# Designing an antibody Fv against a TrfB-related DNA-binding protein

The target is a TrfB-related DNA-binding protein from unclassified Ideonella: MKMTEAQFDCIAELIRSKDPARQGARLVLLHDVPNAEAARSVGVTPQSVHRATKRFVEVHERLRRLYK

The starting Fv, numbered sequentially along each chain: VH: EVKLEESGGGLVQPGGSMKLSCVASGFTSKYYAMNWVRQSPEKGLEWVAEIPDPLNPRVTYYAESVKGRFTISSDKSKRSVYLQMNNLRAEDTGIYFCSLRLKGHEYWGQGTLVTVSS VL: QAVVTQESALTTSPGETVTLTCRSSTGAITEYDDANWVQEKPDHLFTGLIGGTSNRMPGVPARFSGSLIGDKAALTITGAQTDDEAIYFCALAYENDYVFGGGTKLTVL

Co-folded model of the target and the binder:
Amino acid sequence: MKMTEAQFDCIAELIRSKDPARQGARLVLLHDVPNAEAARSVGVTPQSVHRATKRFVEVHERLRRLYK
Amino acid sequence: EVKLEESGGGLVQPGGSMKLSCVASGFTSKYYAMNWVRQSPEKGLEWVAEIPDPLNPRVTYYAESVKGRFTISSDKSKRSVYLQMNNLRAEDTGIYFCSLRLKGHEYWGQGTLVTVSS
Amino acid sequence: QAVVTQESALTTSPGETVTLTCRSSTGAITEYDDANWVQEKPDHLFTGLIGGTSNRMPGVPARFSGSLIGDKAALTITGAQTDDEAIYFCALAYENDYVFGGGTKLTVL
């Protein structure tokens, strides 16, 4: 499942996601960076990035079901 | 095809300095991590330094054994990474490889030999 | 300071399935971690095989697979070939460090 930059930014505003975890999630979900590598890139724990990506994916899937 | 080419190795006396270079090509993503890894007869494969994100702000990591002596830097426009090595010791002797992680895939160069000998 | 531990040597035969393991001194290797596998052949020819624990690099034969088994990362070669005789390194990322294991020398007889 692949979300666009615009979808990502919209979801980030809706869930009030903030850097550095937001940027970690962007790397994973939009740019195919593995979770631990993304965490190192932005200076947070792998669990922080995983929690962030999980939230983005959950919201994305809920919105997809609501609108299609 | 992703390609990496290291250069700059050679013979140097203890206490000396040396700068290694690596040029990466064959990819278009701006999200990649660049690393230096060395292989020595005594210690096998040892990670040295990393730039995990060439975008702003830059985060760098160093092995404890090289902190304060080595500096990793990059030139994103040239897709190049550098390793400035100062105050070299005999234990720094080895083959130095550039490696690139791109979308979780790791690519390696051919290595450049650094010999620190009195 | 983290240590990554691998079998020092393993022997297998053509056609057999062999599993190499990778253990972290800091605890279990989990789905939040990335284990990377690299093959070394003579002379100092390094080829990445697996990244992100299970993602095979393009061009790497399908007989190579990466996974988590219990608390360890694993590289499995299903149907080993004589050309697979090599040294295999595991690497793990930590907060401020990146650590290679000592490597496993795989002999295929």
């Amino acid at each position: 499942m692949k979300m666009t930059e615009a979808q990502f930014d919209c979801i980030a505003e809706l869930i009030r996601s903030k850097d550095p975890a937001r940027q970690g999630a962007r790397l994973v979900l939009l740019h195919d960076v593995p979770n631990a590598e993304a965490a190192r890139s932005v200076g947070v724990t792998p669990q922080s990035v995983h929690r962030a990506t999980k939230r983005f994916v959950e919201v994305h899937e809920r919105l997809r079901r609501l609108y299609k | 095809e992703v390609k990496l080419e290291e250069s700059g190795g050679g013979l140097v006396q203890p206490g000396g300095s040396m700068k290694l270079s690596c040029v990466a090509s064959g990819f278009t993503s701006k999200y990649y991590a660049m690393n230096w890894v060395r292989q020595s007869p005594e210690k096998g494969l040892e990670w040295v330094a990393e730039i995990p994100d060439p975008l702003n702000p830059r985060v760098t990591y160093y092995a404890e054994s090289v902190k304060g002596r080595f500096t990793i830097s990059s030139d994103k426009s040239k897709r190049s990474v550098y390793l400035q090595m100062n105050n070299l010791r005999a234990e720094d002797t080895g083959i130095y490889f550039c490696s690139l992680r791109l979308k979780g895939h790791e690519y390696w160069g051919q290595g450049t030999l650094v010999t620190v000998s009195s | 300071q983290a240590v990554v531990t691998q079998e020092s040597a393993l022997t297998t035969s053509p056609g057999e399935t062999v599993t190499l393991t990778c253990r972290s001194s800091t605890g279990a290797i989990t789905e939040y971690d990335d284990a990377n596998w690299v093959q070394e052949k003579p002379d100092h020819l390094f080829t990445g095989l697996i990244g992100g624990t299970s993602n095979r690099m393009p061009g790497v034969p399908a007989r190579f697979s990466g996974s988590l088994i219990g608390d360890k990362a694993a590289l499995t070669i299903t149907g080993a070939q004589t050309d697979d005789e090599a040294i295999y390194f595991c690497a793990l990322a930590y907060e401020n460090d990146y650590v290679f294991g000592g490597g496993t020398k795989l002999t295929v007889l």

All structures and outcomes here are computed rather than measured, so real binding may differ.

## Variant 1

Problem: Indicate whether heavy Y31→L + heavy G104→M raises, lowers or preserves predicted binding.

Solution: It lowers it. In the starting design, our first baseline, heavy Y31 rests against target L27 and H31, while heavy G104 grazes target D32, P34 and E37. Leucine may cover less surface than the ring, or methionine may crowd its neighbours, but the variant has no reliable pose to tell us.

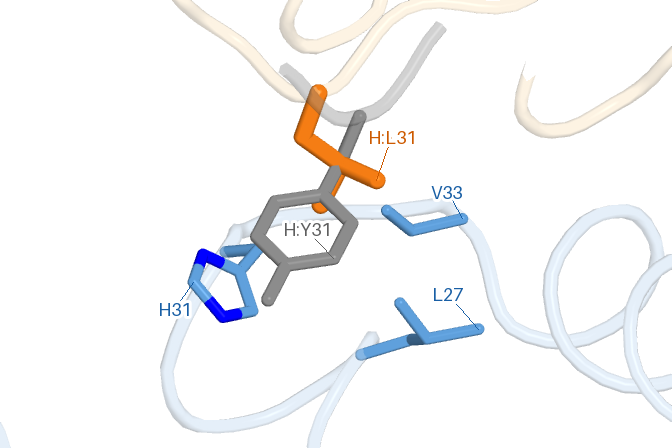
Heavy Y31→L beside target L27, H31 and V33, with the old side chain gray, the new one orange and target residues blue. Each close-up shows one of several predicted models, with close polar atoms joined by dashes; some don't hold up in repeat predictions, and the text doesn't count them.

## Variant 2

Problem: Is predicted binding gained or reduced with heavy R101→M + light D34→L?

Solution: Reduced. Heavy R101 forms a salt bridge with target E37, and light D34 hydrogen-bonds to the backbone of target A36 and E37. The variant's placement is uncertain, but neither hydrophobic side chain could make those polar interactions, which may explain the decline.

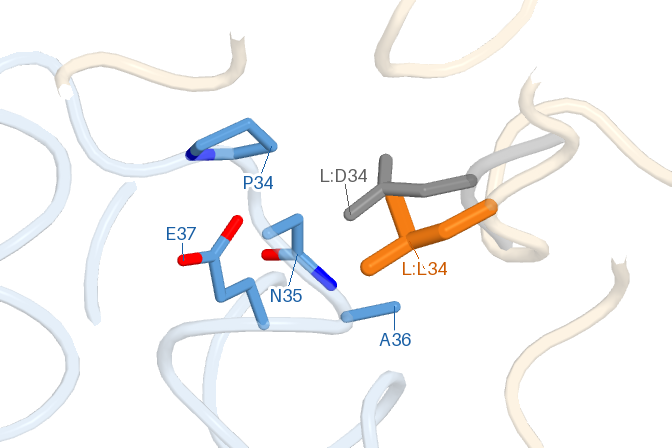
Light D34→L near target P34, N35, A36 and E37, with the variant laid onto the earlier pose.

## Variant 3

Problem: Suppose you introduce heavy G104→D + light A93→I. What happens to binding?

Solution: Predicted binding decreases. Heavy G104 lies near target D32 and E37, and light A93 just brushes target R40. Aspartate might be repelled by those acids, or branched isoleucine might fit poorly. No dependable pose emerges, and the starting design remains the baseline.

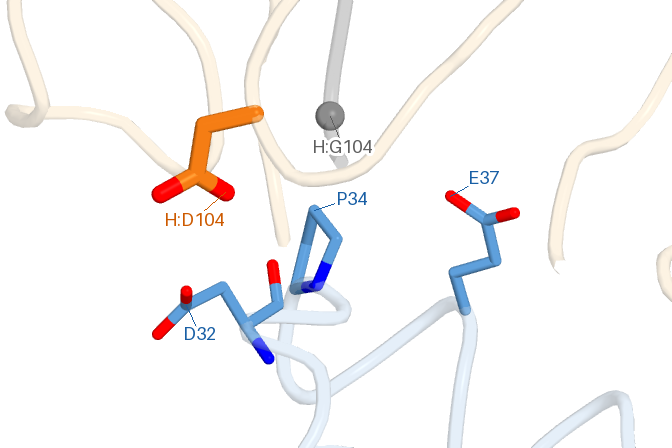
Heavy G104→D beside target D32, P34 and E37.

## Variant 4

Problem: True or false: light Y32→F + light N96→D is predicted to bind less tightly than the baseline.

Solution: False; predicted binding is roughly equal. Light F32 meets target Q47 and H50 just as tyrosine does, suggesting that the hydroxyl is dispensable. Light position 96 only skims target R40 with either side chain, so the added charge makes no salt bridge. Neither substitution is kept.

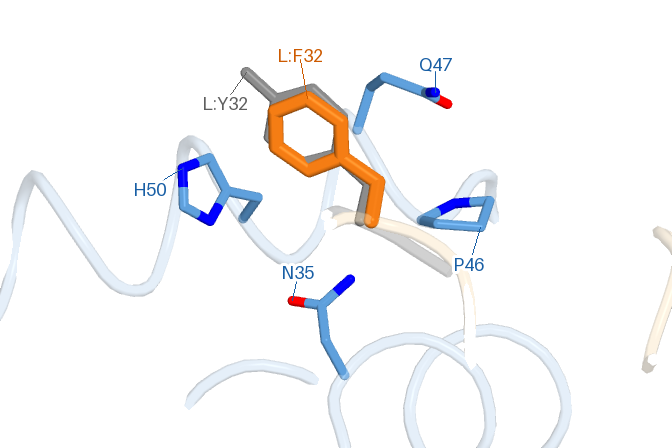
Light Y32→F among target N35, P46, Q47 and H50.

## Variant 5

Problem: If you tried light Y32→F + light A93→L, what outcome for binding would you anticipate?

Solution: A predicted improvement. Where alanine hardly reaches target R40, light L93 nestles against target A36, E37 and R40. Heavy E50 also gains packing against that arginine, while light F32 keeps target H50 but loses Q47. Leucine plausibly helps by covering the carbon stems of the charged residues, although it is not tested alone. This pair enters the baseline.

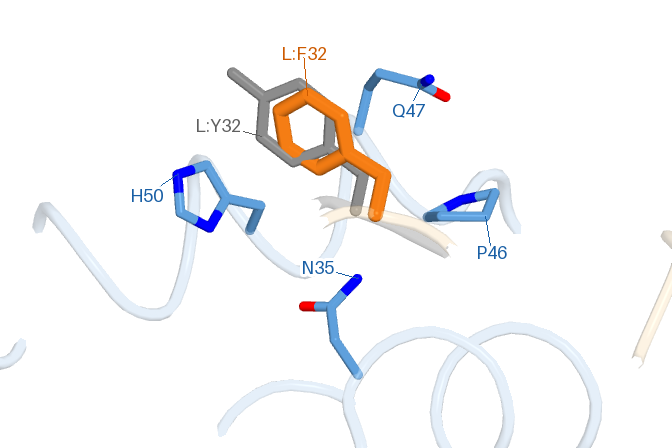
Light Y32→F with target N35, P46, Q47 and H50.

## Variant 6

Problem: Would heavy Y31→N + heavy K103→H bind less well than the baseline?

Solution: Yes, far less well in the prediction. Heavy Y31 covers target L27 and H31, and heavy K103 lies against target D32. Asparagine offers little hydrophobic surface, and mostly neutral histidine may suit the acid less than lysine. Without a trustworthy pose, either explanation remains open.

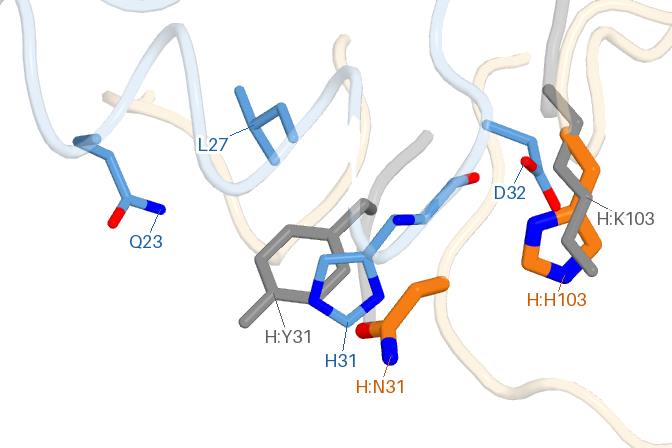
Heavy Y31→N + heavy K103→H near target Q23, L27, H31 and D32.

## Variant 7

Problem: Indicate whether light N55→K + light Y94→G raises, lowers or preserves predicted binding.

Solution: It raises it. Light N55 has no stable contact, whereas the longer lysine hydrogen-bonds to the backbone of target D32. Light position 94 bonds to target R40 through its own backbone, so glycine can keep that link. Light F32 also picks up target P46 and Q47. Either substitution could be responsible, and both are carried forward.

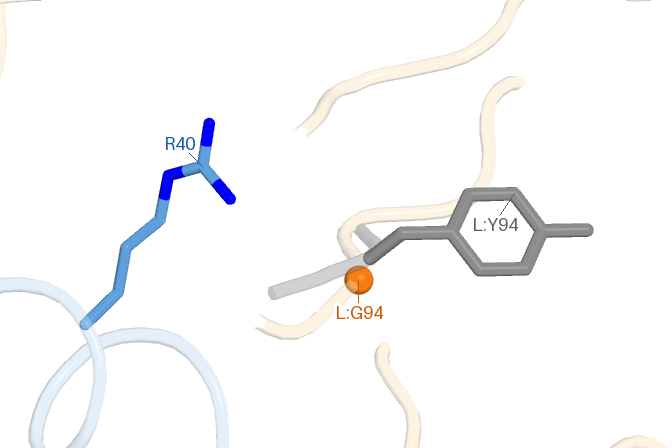
Light Y94→G beside target R40.

## Variant 8

Problem: Is predicted binding gained or reduced with heavy P52→D + heavy P54→L?

Solution: Gained. Heavy D52 trades proline's packing against target R40 and S41 for a hydrogen bond to S41. Heavy position 54, previously without a lasting contact, now sits against target L27, V33, E37 and S41, and neighbouring heavy L55 gains target Q23 and S41.

Covering this partly hydrophobic patch apparently outweighs the costs. Heavy E50 now lies near the like-charged target E37, and hydrogen bonds disappear from heavy Y61, heavy G104 and light K55 to target R40, E37 and D32, respectively. Both substitutions join the baseline.

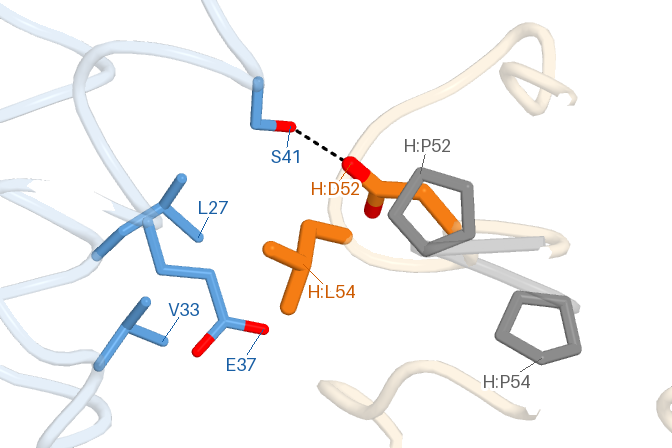
Heavy P52→D + heavy P54→L near target L27, V33, E37 and S41, with the old binder laid onto the new pose.

## Variant 9

Problem: Suppose you introduce heavy L55→V + light G52→L. What happens to binding?

Solution: Predicted binding stays about level. Heavy L55 spans target Q23, S41 and V42, but the shorter valine keeps only S41, and heavy L54 loses target L27. Meanwhile, light L52 reaches target P34, where glycine has no steady contact. The gain and losses may cancel, and the baseline stands.

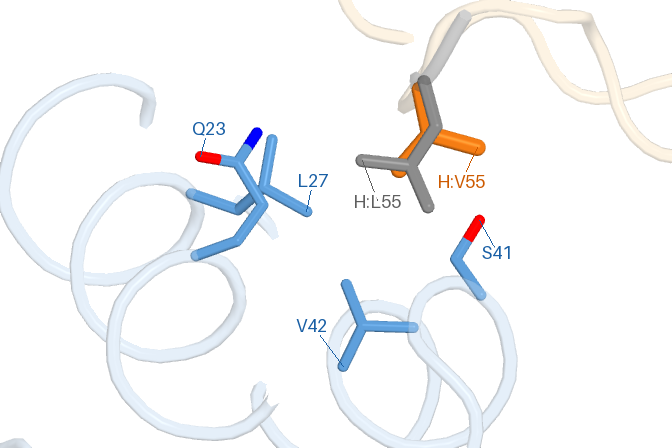
Heavy L55→V beside target Q23, L27, S41 and V42.

## Variant 10

Problem: True or false: light G94→Y + light D97→W is predicted to bind less tightly than the baseline.

Solution: True. Both positions lose their backbone hydrogen bonds to target R40, and light L93 loses target E37. Light N96 gains packing and a backbone bond with that arginine, apparently too little to compensate. Since light Y94 makes its bond in earlier designs, tyrosine is not inherently incompatible; tryptophan, or the combined bulk, may shift the loop.

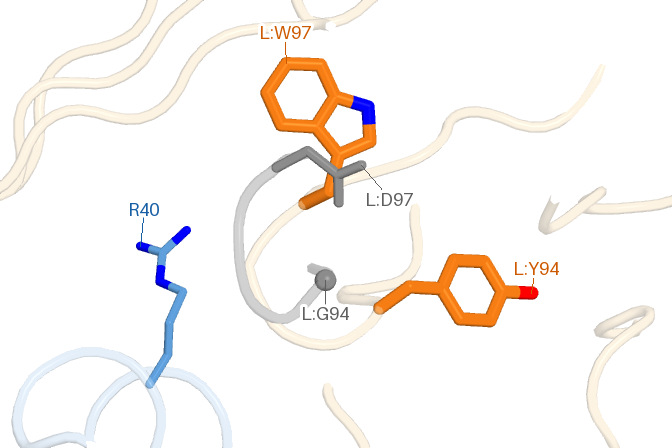
Light G94→Y + light D97→W around target R40.

## Variant 11

Problem: If you tried heavy R101→Y + light L93→I, what outcome for binding would you anticipate?

Solution: A large predicted decline. Tyrosine cannot replace the salt bridge from heavy R101 to target E37. Isoleucine branches closer to the backbone than light L93 and may fit less well against target A36, E37 and R40. Both ideas agree with variants 2 and 3, but no convincing pose confirms them.

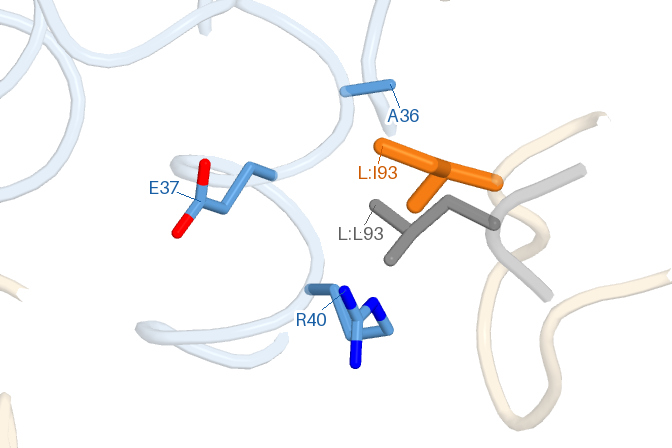
Light L93→I beside target A36, E37 and R40.

## Variant 12

Problem: Would heavy Y31→H + heavy E50→V bind less well than the baseline?

Solution: Yes, it is expected to bind much less well. Valine removes the charge that pairs heavy E50 with target R40, while histidine offers target L27 and H31 a smaller, more polar ring. The variant cannot be placed with confidence, and either change could matter.

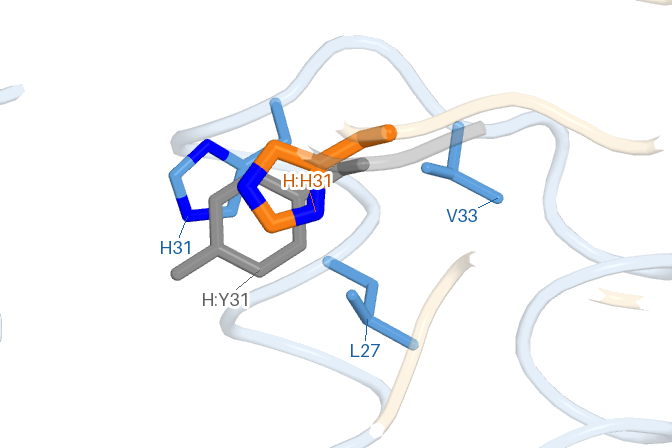
Heavy Y31→H near target L27, H31 and V33.

## Variant 13

Problem: Indicate whether heavy L54→A + light F32→G raises, lowers or preserves predicted binding.

Solution: It lowers it. Heavy A54 gives up leucine's contacts with target L27, V33, E37 and S41, and heavy L55 loses target Q23. Light G32 exchanges ring packing against target P46, Q47 and H50 for backbone hydrogen bonds to target N35 and A36. Heavy Y31, light E31 and light D34 gain target V33, H50 and P34, respectively, but this seems not to repay the lost hydrophobic surface.

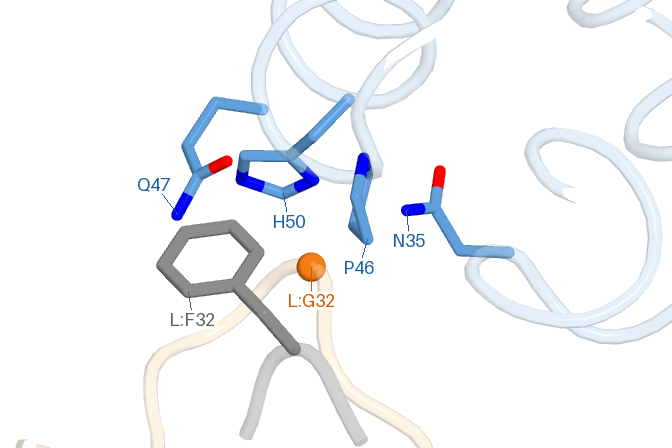
Light F32→G among target N35, P46, Q47 and H50.

## Variant 14

Problem: Is predicted binding gained or reduced with heavy K103→R + light D97→R?

Solution: Greatly reduced. Heavy R103 stays against target D32 and adds a salt bridge, and heavy E50 and light D34 no longer sit close to the like-charged target E37. However, light position 97 loses its backbone bond to target R40, and heavy L54 loses target L27. Repulsion between light R97 and target R40 is a plausible cause, though not isolated here.

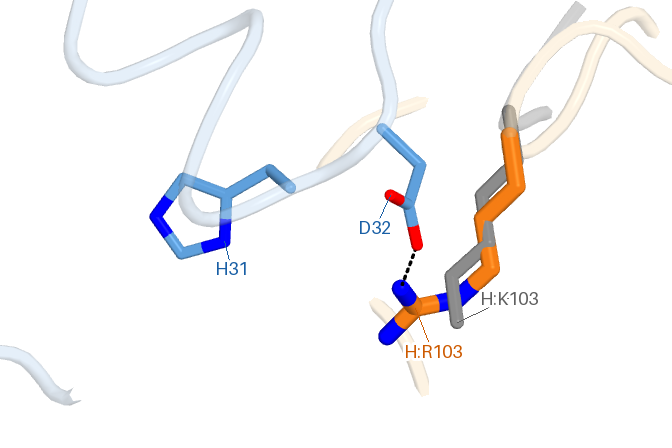
Heavy K103→R beside target H31 and D32.

## Variant 15

Problem: Suppose you introduce heavy G104→D + light D97→Y. What happens to binding?

Solution: Predicted binding decreases sharply. Heavy G104 grazes target D32 and P34, so aspartate again risks repulsion. Tyrosine might also disturb the backbone bond from light D97 to target R40. The pose is too uncertain to check either idea.

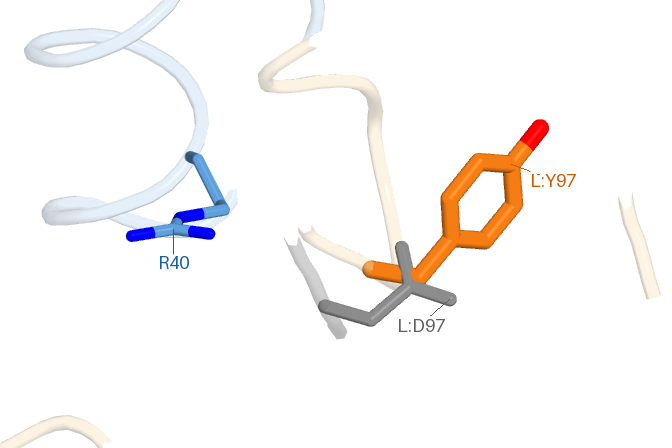
Light D97→Y near target R40, with the variant laid onto the earlier pose.

## What the target wants

The best design overall is variant 8: VH: EVKLEESGGGLVQPGGSMKLSCVASGFTSKYYAMNWVRQSPEKGLEWVAEIDDLLNPRVTYYAESVKGRFTISSDKSKRSVYLQMNNLRAEDTGIYFCSLRLKGHEYWGQGTLVTVSS VL: QAVVTQESALTTSPGETVTLTCRSSTGAITEFDDANWVQEKPDHLFTGLIGGTSKRMPGVPARFSGSLIGDKAALTITGAQTDDEAIYFCALLGENDYVFGGGTKLTVL

It carries heavy P52→D + P54→L and light Y32→F + N55→K + A93→L + Y94→G. It is predicted to bind far better than the start, with moderate confidence in the modelled interface.

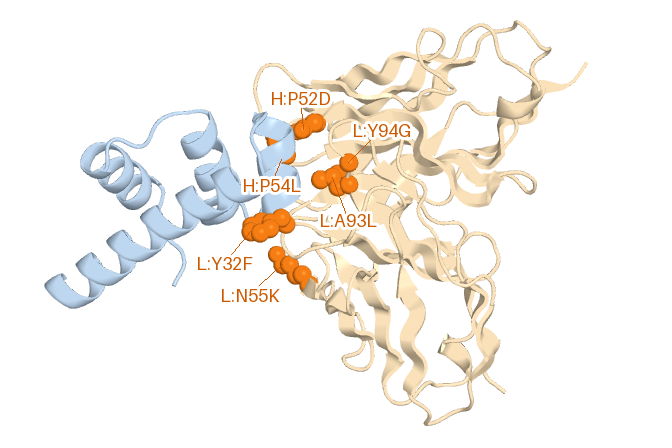
The final complex, with the target pale blue, the binder pale orange and side chains that differ from the start as orange spheres.

The predictions favor surrounding target E37 and R40 with complementary charges, from heavy R101 and heavy E50 respectively. Light L93 and heavy Y61 add packing there, and the backbones of light G94 and D97 hydrogen-bond to the target's arginine.

Around this centre, they favor aromatic rings at heavy 31 and light 32, and leucines at heavy 54 and 55 over target L27, V33 and V42. Heavy D52 supplies a polar partner for target S41, and heavy K103 a long, basic side chain beside target D32.

They disfavor removing the central salt bridges, shrinking heavy Y31, or trimming heavy L54 and light F32. Also unfavorable are methionine or aspartate at heavy 104, leucine at light 34, isoleucine at light 93, and large aromatic or basic residues at light 97. Because every variant changes a pair of residues, these preferences for individual positions remain inferences.